The binder covers a groove on the acyl-homoserine-lactone synthase of Pantoea stewartii subsp. stewartii, where helices flank a set of strands. Aromatic and aliphatic side chains line this surface, with arginines and lysines around them. All structures here are computed, and each verdict on binding comes from a prediction about the interface, not from a measurement.

Target sequence: MLELFDVSYEELQTTRSEELYKLRKKTFSDRLGWEVICSQGMESDEFDGPGTRYILGICEGQLVCSVRFTSLDRPNMITHTFQHCFSDVTLPAYGTESSRFFVDKARARALLGEHYPISQVLFLAMVNWAQNNAYGNIYTIVSRAMLKILTRSGWQIKVIKEAFLTEKERIYLLTLPAGQDDKQQLGGDVVSRTGCPPVAVTTWPLTLPV

Starting minibinder, of 63 residues: MKSFQEALAEYAKLVDEKGEFDAESVKALYELEEKYKDRSPEDDKALDRYMVYVGDKFGLPFN

The predicted pose of the binder on its target:
């Protein structure tokens, strides 16, 4: 079984925070060399605190993927970390920003097989989570590489603004729509790729047979 | 000078041989894109297809 569910910051701290922060360091610092704050082999920042929620993907007791959500009406990466890039953008009065989306491909390959569509499952989980909580569309900042992946995924994303993080690095502020059409498209793709029962992709939390 | 798509194919081979899409891979991709900044729309489609492959094979994160 692959299980995807959401937890609060407080629930995370009593369960899997060490595992999550170690995988974040492995992904964002060790693999990708991002300028993130690391301590004792773990990566966390000022947005990991009260009010923050996380989707966790668990297989055989192991964390294989995650994404973080902050409120648009609280300090977040759009308004703080990247304020110089996006201060001219009008955001909704409330809603969510996603960040720290990752899949651990080594764990996923070992537990789910080489061809299991773990990224597409996490995209579906984001839509089902947003619908279950009536948050509307999700805001996020991505690299050019991830923009291309999202553009080709069939998810009807919208680019709000392109900005330069550095002279050579661009970042993009997007909306990730979480409507019924998006749920049906992403869920249908997961069913097609995994052969799971169609009812399994319609719920929150997700429990997917593997 | 090599075409964009020939250069992309050579880059892709090196990434596959490494077995990981890491910070060095990202830096090299940005350098490739800058070298071919006047590339055609067909070149951009080839890059888009490659990035889908990268995401499927190696996983790519959000900020």
């Amino acid at each position: 079984m692959l299980e995807l569910f959401d937890v609060s910051y407080e629930e995370l701290q009593t369960t899997r925070s060490e595992e999550l922060y170690k995988l974040r360091k492995k992904t964002f610092s060790d693999r990708l060399g991002w300028e993130v704050i690391c301590s004792q082999g773990m990566e966390s920042d000022e947005f990991d605190g009260p009010g923050t929620r996380y989707i966790l993907g668990i297989c055989e007791g192991q964390l294989v993927c995650s994404v973080r959500f902050t409120s648009l009406d609280r300090p977040n990466m759009i308004t703080h970390t990247f304020q110089h890039c996006f201060s001219d953008v009008t955001l909704p009065a409330y809603g969510t920003e996603s960040s720290r989306f990752f899949v651990d491909k080594a764990r996923a390959r070992a537990l789910l097989g080489e061809h299991y569509p773990i990224s597409q499952v996490l995209f579906l989980a984001m839509v089902n989570w947003a619908q279950n909580n009536a948050y509307g569309n999700i805001y996020t900042i991505v690299s050019r590489a991830m923009l291309k992946i999202l553009t080709r995924s069939g998810w009807q994303i919208k680019v709000i603004k392109e900005a330069f993080l550095t002279e050579k690095e661009r970042i993009y502020l997007l909306t990730l729509p979480a409507g019924q059409d998006d749920k049906q498209q992403l869920g249908g793709d997961v069913v097609s790729r995994t052969g799971c029962p169609p009812v399994a992709v319609t719920t929150w939390p997700l429990t997917l047979p593997v | 000078m090599k075409s964009f798509q020939e250069a992309l194919a050579e880059y892709a081979k090196l990434v596959d041989e490494k077995g990981e899409f890491d910070a060095e891979s990202v830096k090299a991709l940005y350098e490739l894109e800058e070298k071919y900044k006047d590339r055609s729309p067909e070149d951009d489609k080839a890059l888009d297809r490659y990035m889908v492959y990268v995401g499927d094979k190696f996983g790519l994160p959000f900020n």

Initially, the binder's second and third helices lie against the target's helices, while its terminal loop reaches the strands, placing F62 among the target's F101, F123 and V142.

The first variant combines A23->D and K27->D in helix 2 with G55->M in helix 3, and is predicted to bind far more tightly. Position 23 leaves the target's R31 and L32 for R144, with which D27 forms a salt bridge where lysine had no steady partner. M55 packs against the target's S119, F123 and I149, filling space that glycine left open. Better charge matching and burial are both plausible causes, but the pose also shifts and no change is isolated. This becomes the working design.

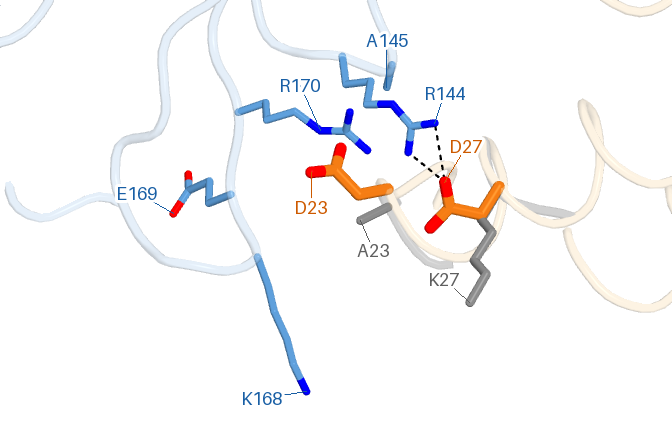
A23->D and K27->D near the target's R144, with the old binder laid onto the new pose; old side chains are gray, new ones orange and target residues blue. Each close-up shows one of several predicted models, with close polar atoms joined by dashes; the text counts only contacts that most of the models share.

With V26->F, Y30->E, V52->Y and P61->Y, predicted binding is essentially unchanged. In helix 2, F26 picks up the target's K148 as position 30 lets it go. Y52 reaches the target's S153, and Y61 in the terminal loop exchanges the target's F28 for M146. Gains and losses may cancel, and none of the changes is kept.

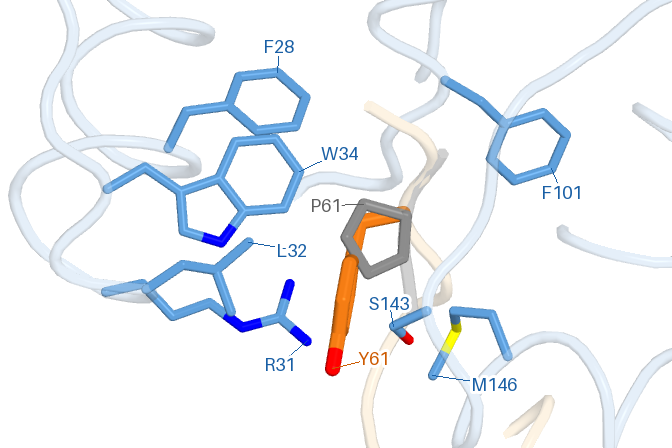
P61->Y beside the target's L32, W34 and M146.

D27->E, D48->W, L60->M and N63->I together also leave predicted binding about level, and are set aside. E27 preserves the salt bridge to the target's R144, whereas W48 trades the one to R152 for packing. M60 adds the target's A145, and I63 adds V142 and I171 while still making backbone hydrogen bonds to the strands. The extra nonpolar contact brings no evident net benefit.

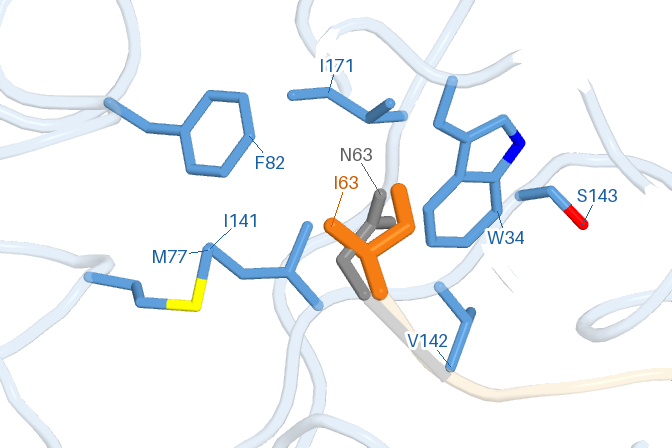
N63->I among the target's W34, F82, I141 and I171.

On its own, V52->D is predicted to impair binding severely and is rejected. The valine, in helix 3, only grazes the target's Q120 and R193, and the variant cannot be placed reliably, so contacts offer no explanation. One possibility is that a carboxylate is costly to desolvate here, despite the nearby arginine.

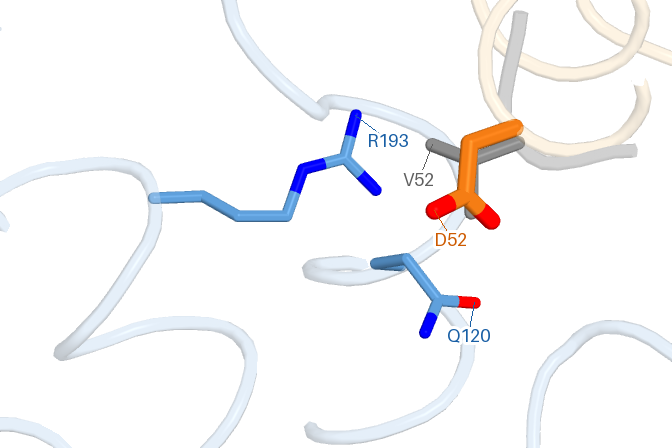
V52->D with the target's Q120 and R193.

A variant carrying M51->E, D56->Q and P61->F is predicted to bind much more weakly, and is dropped. In helix 3, E51 forms salt bridges to the target's K148 and R152, against which methionine had packed, but brings a charge against nonpolar I149. Q56 loses the salt bridge to the target's R193, and F61 leaves the target's W34 while reaching F101 and F102. Any of these could contribute.

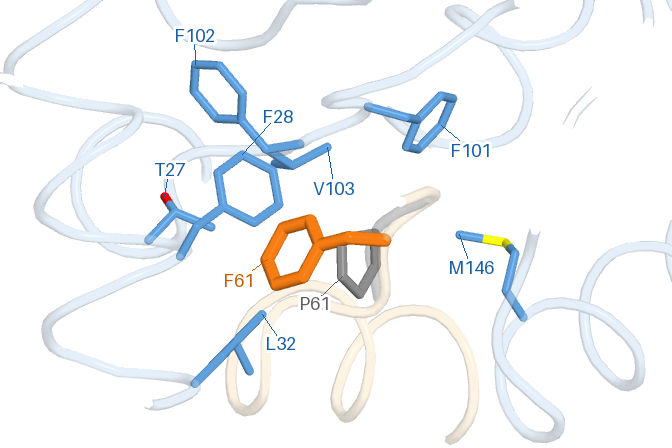
P61->F near the target's F28, F101 and F102.

Predicted binding is greatly reduced by F21->L, D27->Q, D48->W and P61->W, so the working design stands. L21, in the loop before helix 2, loses the target's I149, and positions 27 and 48 give up their salt bridges to its R144 and R152. W61 extends to the target's V103, while the backbone of the binder's F58 and G59 releases the target's R31. Lost charge pairing and a displaced loop are both possible causes.

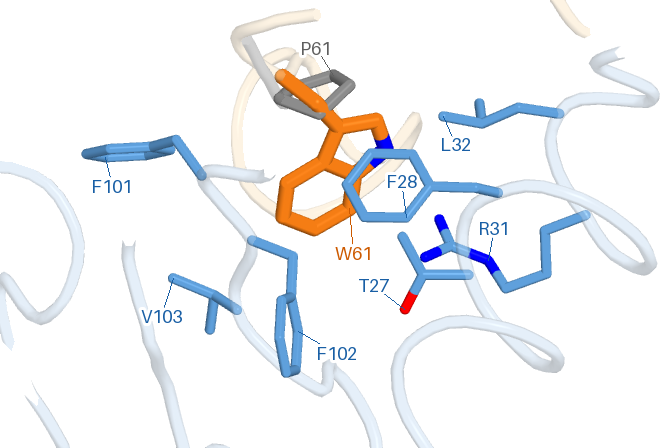
P61->W near the target's R31, F102 and V103.

The conservative V52->I makes no appreciable difference to predicted binding and is not retained. Isoleucine rests against the target's Q120, which valine only brushed, but small gains elsewhere come with small losses.

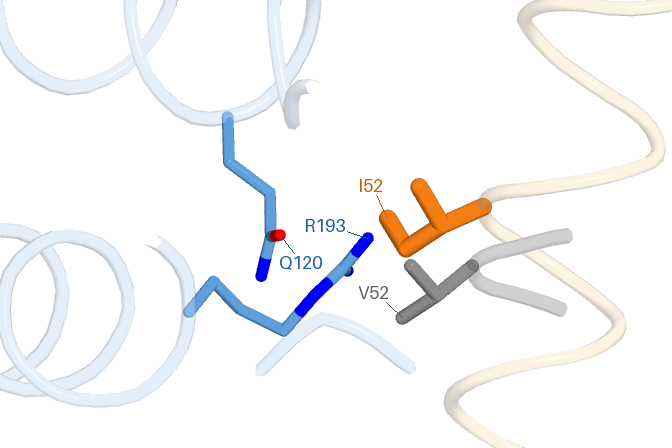
V52->I beside the target's Q120 and R193.

D56->V, late in helix 3, sharply reduces predicted binding. The salt bridge to the target's R193 disappears, and the pose shifts, with valine lying against the target's V103 and K105. The aspartate, which stays in the working design, may help hold the helix in position through polar contacts.

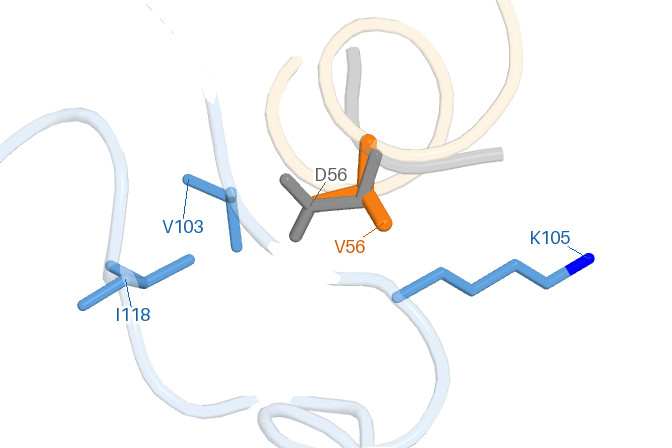
D56->V near the target's V103 and K105, with the old binder laid onto the new pose.

Combining A28->L, Y30->D and F62->A is predicted to impair binding heavily, and the variant is discarded. No trustworthy pose emerges. Beforehand, A28 has no steady contact, Y30 leans on the target's K148, and F62 sits in a pocket including the target's F101, F123, M126 and V142. Emptying that pocket is the likeliest cause, although the change is not tested alone.

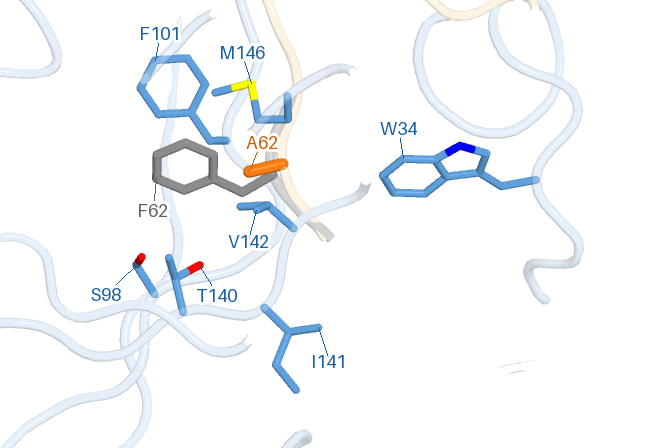
F62->A with the target's F101, V142 and M146.

After V52->S, predicted binding is about the same, and valine stays. Serine turns a glancing contact with the target's R193 into a hydrogen bond. Since a small polar residue is tolerated, the result with aspartate more probably reflects charge than the loss of valine.

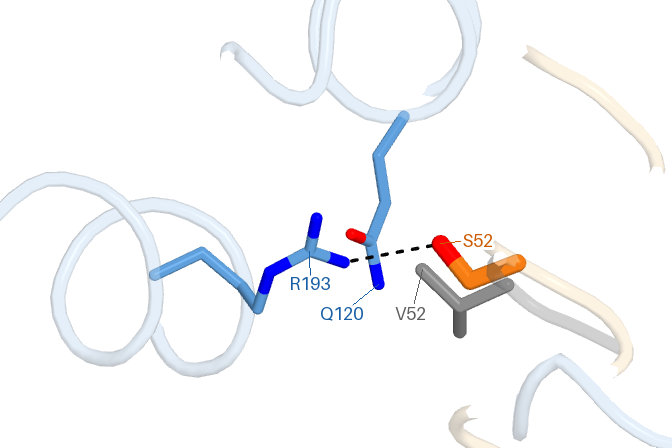
V52->S beside the target's Q120 and R193.

The G59->D variant, altered just after helix 3, is predicted to bind more weakly and is not kept. A backbone hydrogen bond to the target's R31 gives way to a salt bridge with that residue and packing against L32. Glycine may permit a turn that aspartate strains, at a cost the new charge pair does not repay.

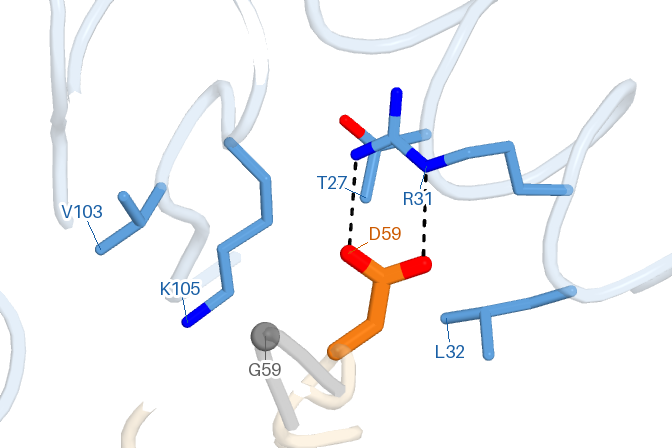
G59->D near the target's R31 and L32.

P61->N leaves predicted binding effectively unchanged, so proline remains. Asparagine keeps the contacts with the target's F28, L32 and W34 and adds a hydrogen bond to the backbone of its F101. The loss of the binder's backbone bonds to the target's R31 may offset this.

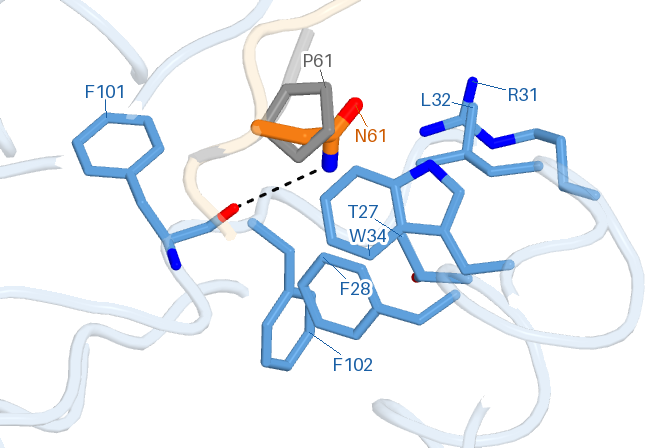
P61->N among the target's F28, L32, W34 and F101.

With D48->Q in helix 3, predicted binding is slightly improved. Instead of a salt bridge to the target's R152, glutamine makes hydrogen bonds to the target's D189 and the backbone of S153, plausibly because an amide can donate where a carboxylate only accepts. The binder's E33 meanwhile pairs with R152. Q48 enters the working design.

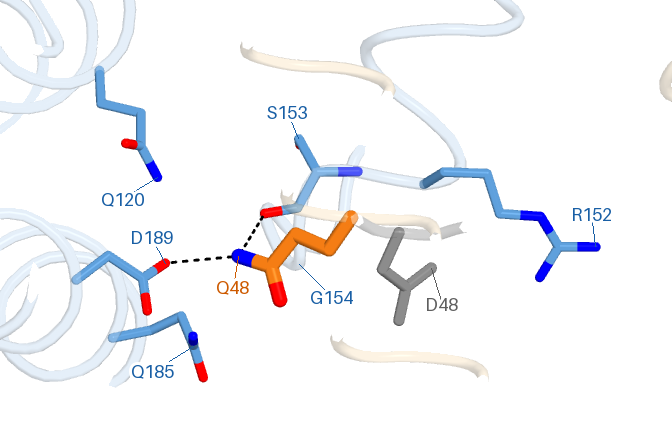
D48->Q near the target's R152, S153 and D189.

Next to it, L47->F has little effect on predicted binding and is not adopted. Leucine and phenylalanine both lie against the target's R152, and the ring finds no new partner.

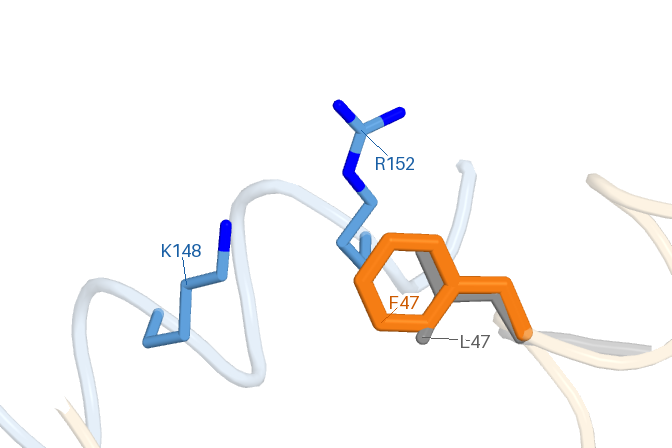
L47->F beside the target's K148 and R152.

When L47->F is joined by Q48->S, V52->M and P61->G, the variant is predicted to bind more tightly, and all four changes are carried forward. F47 stays against the target's R152, and S48 moves its hydrogen bonding from the target's S153 and D189 to that arginine. M52 reaches beyond the target's Q120 to F123 and S153, while G61 gives up most of proline's packing. As L47->F alone is neutral, the reach of M52 or the bonds of S48 may explain the gain, though neither is isolated.

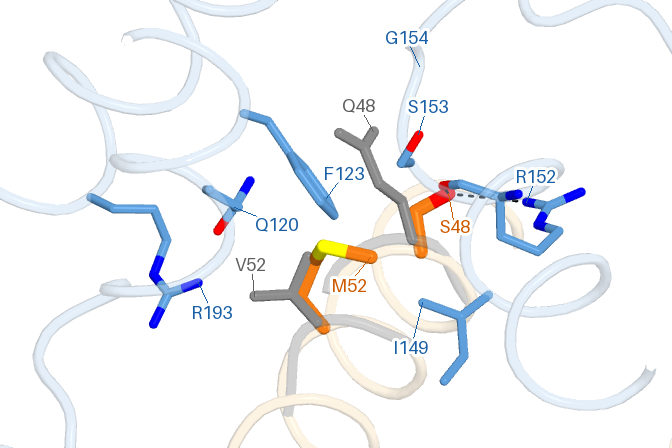
Q48->S and V52->M near the target's Q120, F123, R152 and S153.

G61->V is predicted to improve binding slightly and is retained. Where glycine made only marginal contact, valine packs against the target's F28, L32, W34 and F102. A compact nonpolar side chain appears to suit this largely aromatic patch.

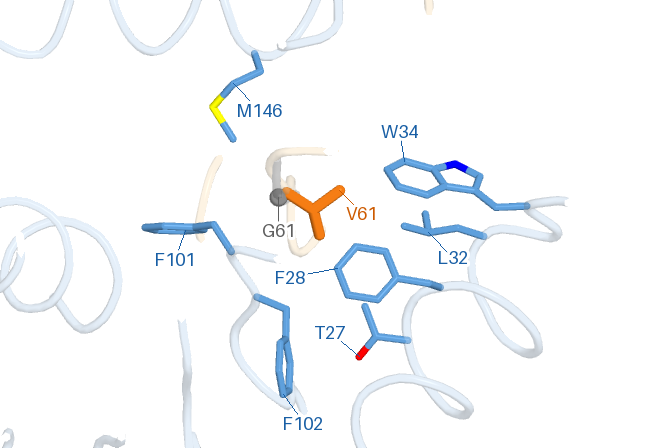
G61->V among the target's F28, L32, W34 and F102.

This last variant is the best overall and is predicted to bind far more tightly than the starting design, with a confidently modelled interface. It carries A23->D, K27->D, L47->F, D48->S, V52->M, G55->M and P61->V.

Final sequence: MKSFQEALAEYAKLVDEKGEFDDESVDALYELEEKYKDRSPEDDKAFSRYMMYVMDKFGLVFN

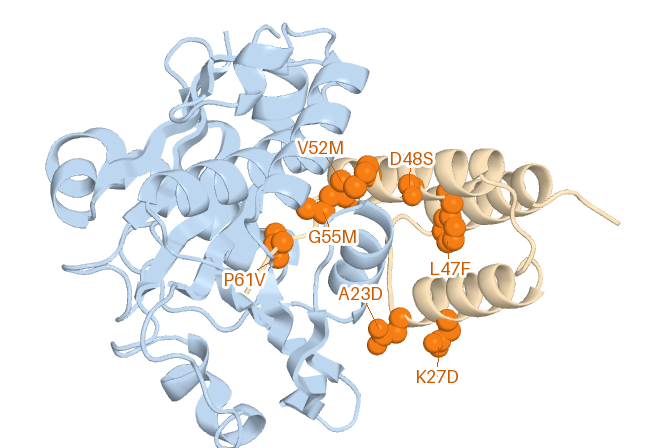
The whole final complex, with the target pale blue, the binder pale orange and side chains that differ from the start as orange spheres.

The predictions favor a binder that fills the nonpolar groove and meets its basic rim with polar groups. The binder's F62 occupies the pocket by the strands, M52 and M55 converge on the target's F123, and acidic residues at binder positions 23 and 27 pair with the target's R144, although the evidence for each comes from combined changes. Single changes support a neutral hydrogen-bonding residue at 48, glycine at 59, a compact nonpolar residue at 61, and aspartate at 56, which in the final model bonds to the target's S119 rather than R193.

The predictions argue against aspartate at 52 or 59 and valine at 56, and, less directly, against truncating F62. Large rings at 61 call for caution: phenylalanine and tryptophan appear in variants predicted to bind much more weakly, though tyrosine appears in a neutral one. On this surface, an added salt bridge or a bulkier side chain is not in itself enough to improve predicted binding.